# A nanobody against a lysine-centred site on pyridoxal phosphate homeostasis protein

One lysine stands out in this site on pyridoxal phosphate homeostasis protein from Paramecium: all three binding loops of the starting nanobody, CDR1, CDR2 and CDR3, converge on it. The structures and outcomes described here are computed predictions of the interface and its quality, untested by experiment.

Target sequence: MQTLLQQNLQKVLQTIVKASETTNKQVTLVAVSKTKPVELIKEAYEGGQKHFGENYVNELIEKAPLLPNDISWHFIGHLQTNKVSTIMKIQNLEFIQSVDSLKLAQKIEKHCEKLGRNINIFVQIKLSEEESKTGAEIDEAKLIIQEIITKFKFIKLIGLMTIGPIGNKEIFQQLVDLAKKFENEFNLQPLNLSMGMSGDYLDAIKYGADYVRVGSAIFGERNVKQ

Starting nanobody: QVQLQESGGGLVMTGGSLRLSCAVSGRTFIIYYMAWFRQAPGKEREFVSGMDVSTDKTYSADSVKDRFTISRDKTKNTVYLQMNSLKPEDTAVYYCAASDSPYLKRIPNPSEYDYWGQGTQVTVSS

A model of the two together, with the target as the first chain:
């Protein structure tokens, strides 16, 4: 017998499968679990969810050790360079989706080398002046990509990420177009796109998202603690 | 150094199922792609199914994509090939292969893979 959370999870997964039929892409659901207690994360995990997204370093380092070690953690919030050593201690941190500067990428690479591990990254792109204060400008993104593909050994560039206003389909098309320009300029295999959230992930998938970051449609609105 | 060990081969009747396993040891953090290839007597080694282990995206040859499923257990560093509805033409030695290149040009091409297991025999009887 499924809980309400697990029923919400299945509805989201079914929507993803149906929307992805038109693109023939294998879309990954990232369950956004910021501010949620470990019990709700376990509930989603027991419903089959393996990918979870977190925005805050201190919250992730407290929660990850209490949860199954085959969870794939995505860090999707702003990552300060002085927090890299802390977050990299999480052995099943598999993705950092918010790389938005060359200094951050270099710091991550250095720590991966010291630890003898790899990490997958997305370069976060700033496509909306009004909505996003974070993300790399296009010229900075090119520097990050160039350094990764020519000099880095432990970071794998998975693709591009963006955060935009809910319902702004133009942002999705802009990220698609940018990815194709970078693929051609740097002679890369197709870049994965992380875009789309609870309010617009269906449209994001139809535009070509590979990863969607869904929180409230699974967990409900923000968790209120006493 | 990365090492690959296949297991799970054997004799099975037409229509049956087998699950192959590939245990990965050594510097596993440098592995970005895993694949299964097979080689029947007198034939070239051919691609069966592969996986980008960074994204869990999978690729399969058209001849097996409705019958074979590649998957992994990252906590055990093990990749699996679930083979259903087996046919006599699936008889071959099955090889696990891995690439330490994060940016493959051609996933079905065996020259893209740096590490190989010794193989496990699968025989499908009529």

Residues are numbered sequentially along each chain, not by an antibody scheme, making the target lysine K156. Each variant mutates the running best, initially the starting nanobody, and is compared with it.

## Y32E, Y33A, K57N and T58D

In CDR1, Y32 lies against target K156 and hydrogen-bonds to the K153 backbone, while Y33 grazes the same K156. In CDR2, K57 engages target N192 and D210, and the T58 backbone bonds to target Q26. The variant scores far below the start and has no reliable pose. Losing both rings and a salt bridge may contribute.

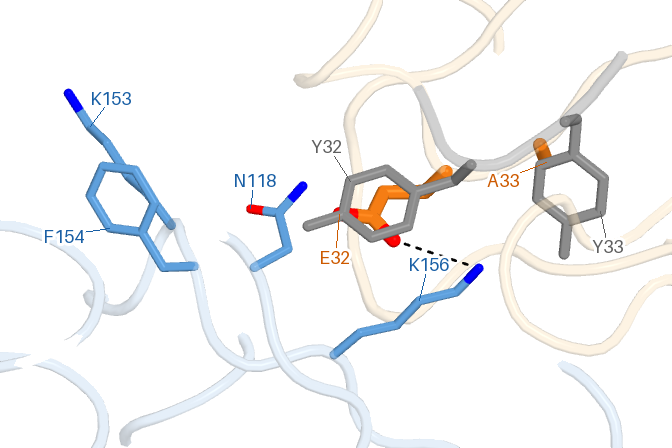
Y32E and Y33A near target K153 and K156, with old side chains gray, new ones orange and target residues blue. Dashes in these pictures mark polar contacts in a single prediction; only those that persist from model to model count as bonds in the text.

## Y32Q

Glutamine alone replaces the tyrosine spanning target K153 and K156. The predicted effect is negative. Q32 only brushes target N118 and K156, and binder F29 loses its packing against target G116, R117 and F154, suggesting that the ring helps seat CDR1.

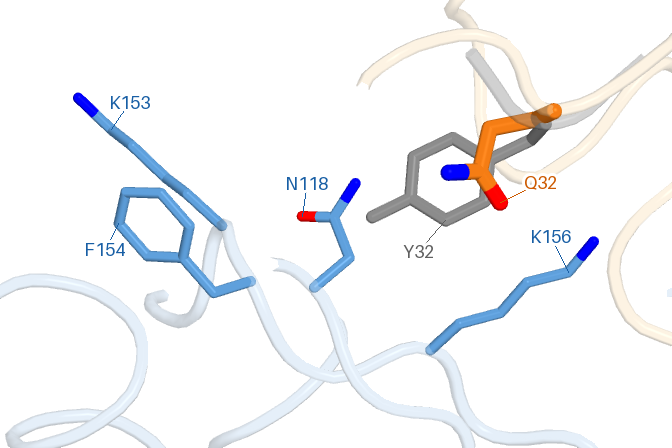
Y32Q beside target N118, K153, F154 and K156.

## T58N, Y103D, L104T and K105T

In CDR3, Y103 contacts target I149 and the L157 backbone, while L104 and K105 bond through their backbones to target Q189, as T58 does to target Q26. The mutations are expected to reduce affinity greatly. No dependable complex emerges; a carboxylate beside hydrophobic target I149 is one possible cause.

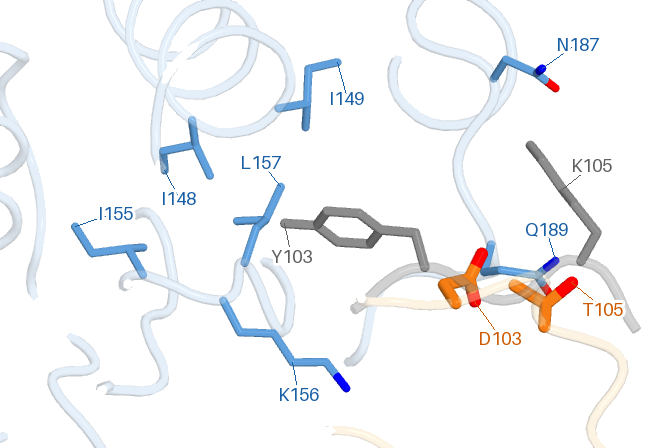
Y103D and K105T, laid onto the earlier pose, near target I149, L157 and Q189.

## T55N

T55 in CDR2 rests on target I158. Asparagine here is predicted to be deleterious. It only skims target F95, I158, N192 and Y211, and new contacts elsewhere do not compensate. Threonine's methyl group probably suits this largely nonpolar patch better than an amide.

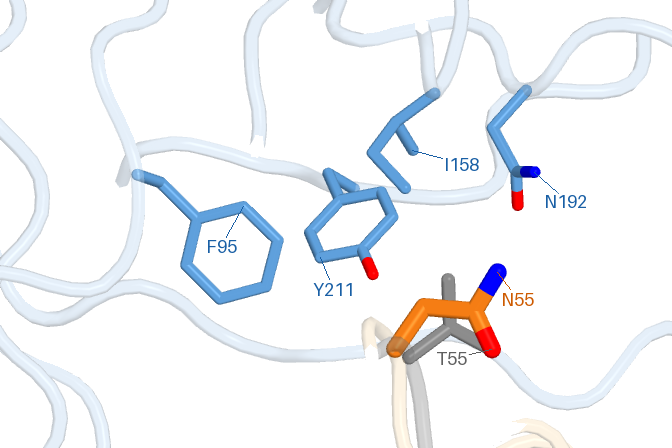
T55N among target F95, I158, N192 and Y211.

## F29Y, T55P, T58V and L104P

Binder F29 covers target G116, R117 and F154; the other three positions contact target I158, Q26 and Q189, respectively. By the model, this variant is much less likely to bind. Its placement is uncertain, and the two prolines may distort their loops.

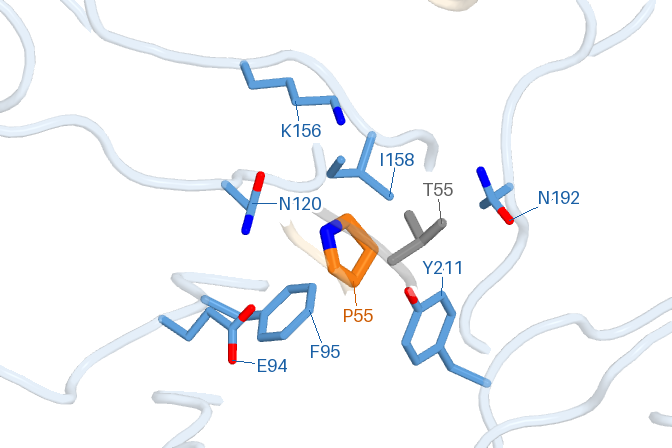
T55P near target F95, I158 and Y211.

## D56E

D56 in CDR2 makes only glancing contact with target Q26. The variant scores above the start and becomes the running best. E56 lightly touches target Q26 and H51, while hydrogen bonds from binder Y32 and L104 disappear. Longer reach toward the histidine may help, but the contacts do not clearly explain the gain.

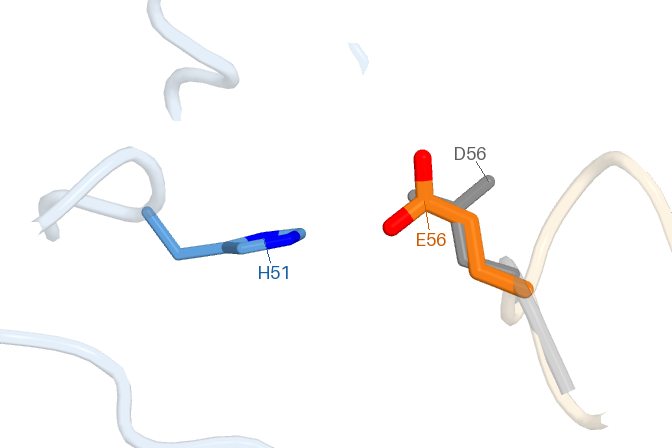
D56E beside target H51.

## F29Q, T55S, T58V and P102D

Binder F29 lies on the patch around target F154, T55 on target I158 and P102 on target K156, while T58 hydrogen-bonds to target Q26. The predicted effect is strongly negative. No pose is convincing, perhaps because several nonpolar contacts are stripped away together.

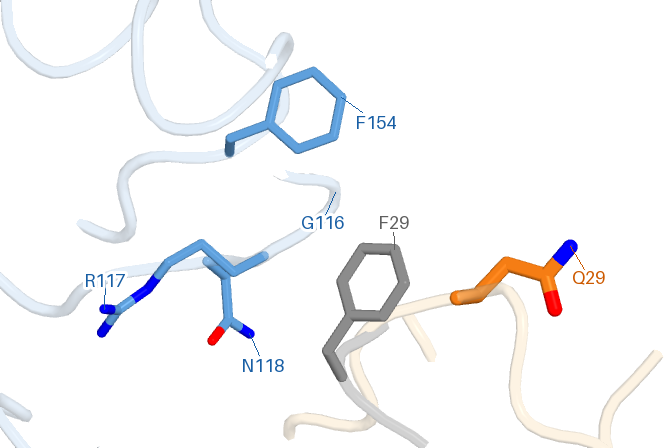
F29Q, laid onto the earlier pose, near target G116, R117, N118 and F154.

## Y32W

Tryptophan enlarges the CDR1 ring resting on target K156. This variant scores below the running best. W32 meets target N118, I155 and K156, and hydrogen bonds form elsewhere, although binder T58 loses one to target Q26. These mostly richer contacts do not explain the decline.

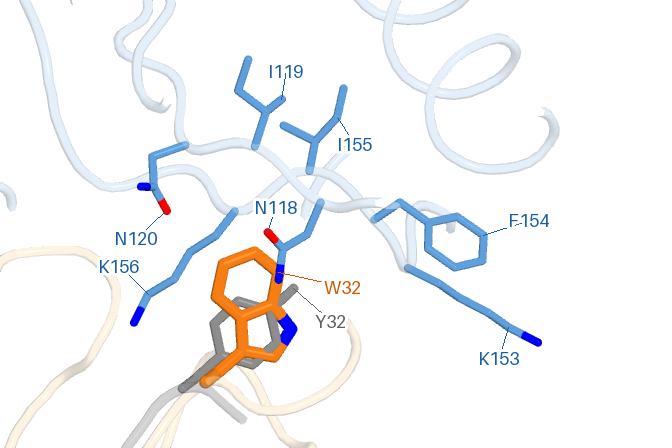
Y32W near target N118, I155 and K156.

## I30L, Y32W and K105R

Binder I30 has no stable partner, Y32 leans on target K156, and K105 bonds to target N187 and Q189. The combination is predicted to be neutral and is not retained. L30 stays free, W32 reaches target N118, F154 and K156, and R105 keeps the lysine's partners. One or both companion mutations apparently offset tryptophan's cost.

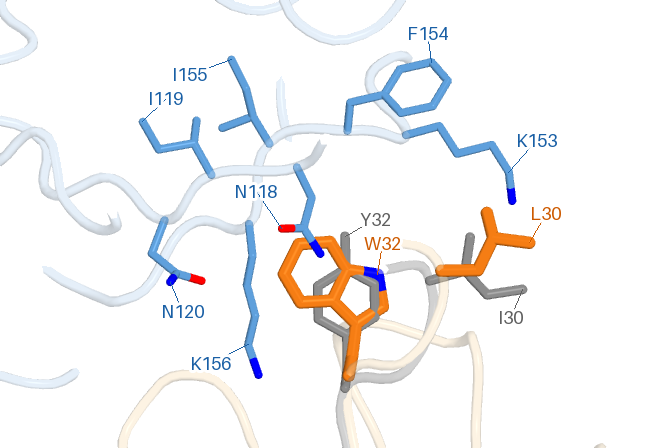
Y32W and I30L with target N118, F154 and K156.

## Y32D, T58S, P102A and Y103F

Binder Y32 and P102 both press on target K156, T58 bonds to target Q26, and Y103 lies against target I149 and L157. The set is predicted to be highly deleterious. Without a trustworthy pose, lost packing around the lysine and the missing Y103 hydroxyl remain only candidate causes.

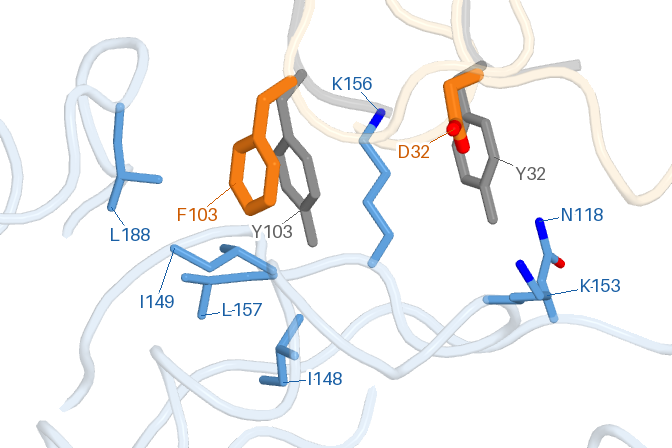
Y103F and Y32D near target I149, K156 and L157.

## I30G, S54G, K57R and K105R

Binder I30 is unengaged, S54 contacts target N120 and K156, K57 meets target Q26, N192 and D210, and K105 bonds to target N187 and Q189. The variant scores about level with the running best and is set aside. The glycine backbones bond to target N118 and N120, while R57 trades the salt bridge for contacts including target T28 and Y211. Gains and losses plausibly cancel.

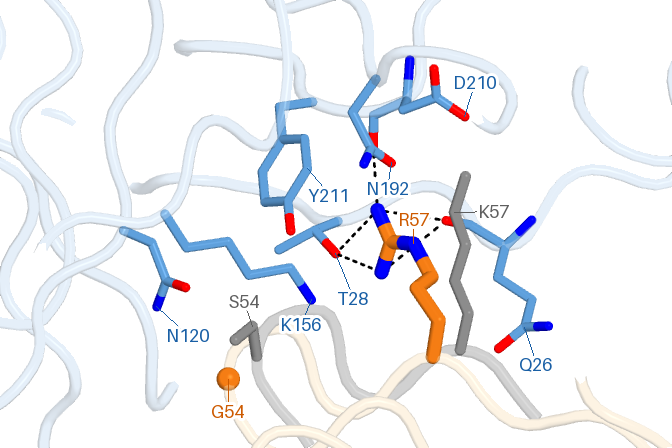
K57R and S54G with target Q26, T28, N120, D210 and Y211.

## S54F

The small CDR2 serine hydrogen-bonds to target N120 and sits against K156. Phenylalanine is expected to reduce affinity sharply. The nanobody cannot be placed reliably; since glycine is tolerated in the preceding combination, crowding is a likelier cause than loss of the hydroxyl.

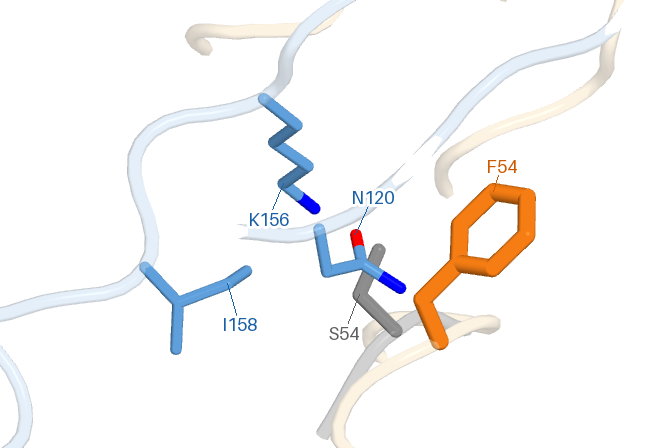
S54F near target N120, K156 and I158.

## L104Y

In the running best, L104 of CDR3 scarcely reaches target Q189. With tyrosine, the nanobody is far less likely to bind, by the model. No clear pose results, and so slight a contact cannot explain this; leucine may instead support the loop's shape.

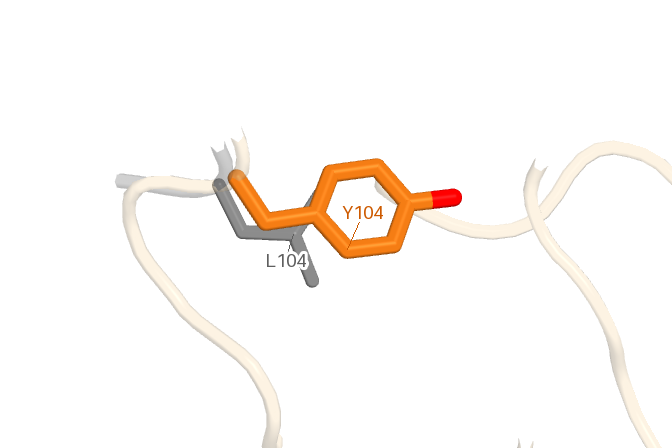
L104Y, with no target residue close enough to draw.

## Y32W, P102Q and K105R

Binder Y32 and P102 rest on target K156, and K105 bonds to target N187 and Q189. The predicted effect is positive, and all three mutations join D56E in the running best. Q102 hydrogen-bonds to the backbones of target F152 and I155, lies against K153, and bonds through its own backbone to K156. W32 covers target N118, F154 and K156, whereas R105 makes little contact. Glutamine's amide, which can pair with exposed backbone as proline cannot, is a plausible contributor, though never tested alone.

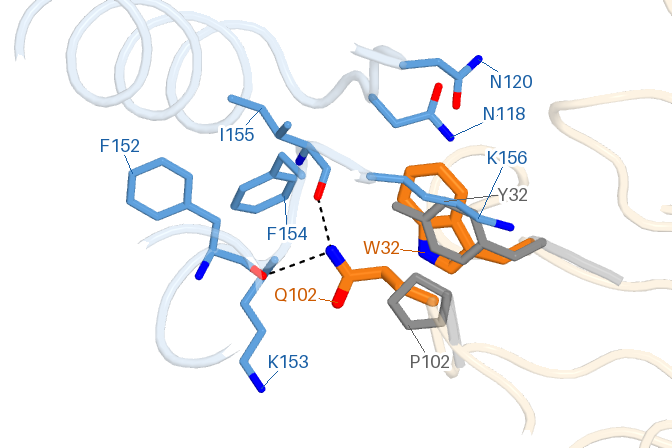
Y32W and P102Q near target N118, F152, F154, I155 and K156.

## I30L, I31V, K57R and R106N

Binder I30 and R106 lack persistent contacts, I31 grazes target N118, and K57 engages target Q26, N192 and D210. The mutations are expected to enhance affinity, and all are carried forward. R57 preserves the hydrogen bond to target N192 and the salt bridge to D210, while the others remain peripheral. The contacts leave the improvement unexplained.

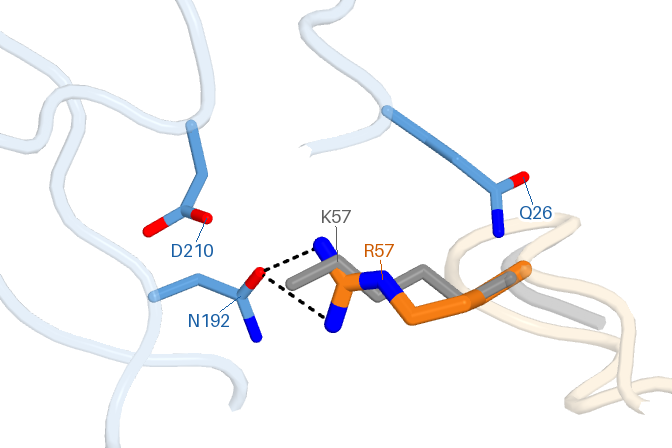
K57R beside target Q26, N192 and D210.

## V31I, D52S, R57E and Q102F

Binder V31 brushes target N118, D52 and R57 form salt bridges with target K156 and D210, respectively, and Q102 bonds to the target backbone. The variant scores far below the running best, with no credible pose. Likely contributors are the removal of both salt bridges, repulsion from target D210 and loss of the glutamine amide.

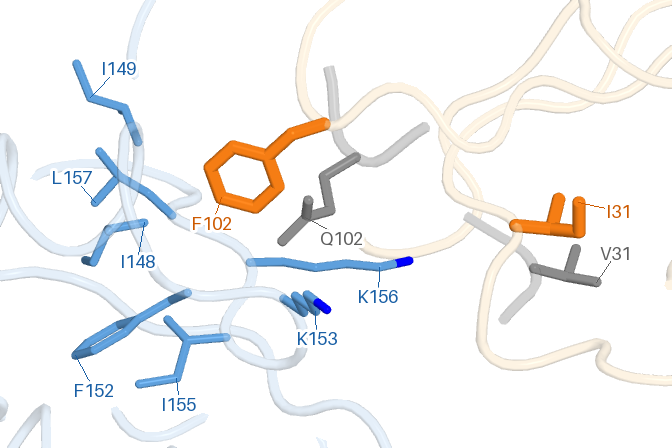
Q102F and V31I with target F152, K153, I155 and K156.

## The final design

The best design overall carries I30L, I31V, Y32W, D56E, K57R, P102Q, K105R and R106N, and its confidently predicted interface scores far above the start.

Final sequence: QVQLQESGGGLVMTGGSLRLSCAVSGRTFLVWYMAWFRQAPGKEREFVSGMDVSTERTYSADSVKDRFTISRDKTKNTVYLQMNSLKPEDTAVYYCAASDSQYLRNIPNPSEYDYWGQGTQVTVSS

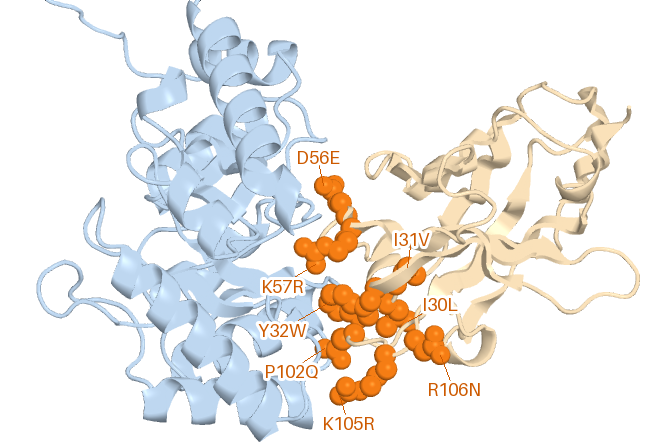
The final complex, with the target pale blue, the binder pale orange and side chains that differ from the start as orange spheres.

## What the target wants from a binder

The predictions favor surrounding target K156 with an acid at binder position 52, aromatic rings at 32 and 33, and a small residue at 54. Tryptophan at 32 is favored only in combination, alongside R105 and a glutamine at 102 that pairs with the target backbone.

Around this centre, the favored design keeps F29 against target F154, T55 on target I158 and Y103 at target L157. Positive side chains at 57 and framework position 74 meet target D210 and E94, and glutamate at 56 reaches target H51.

Single mutations argue against bulk at binder position 54, asparagine at 55, glutamine or an unaccompanied tryptophan at 32, and tyrosine at 104. Prolines at 55 and 104 and acids at 32, 57, 102 or 103 also appear unfavorable, although that evidence comes only from combined mutations.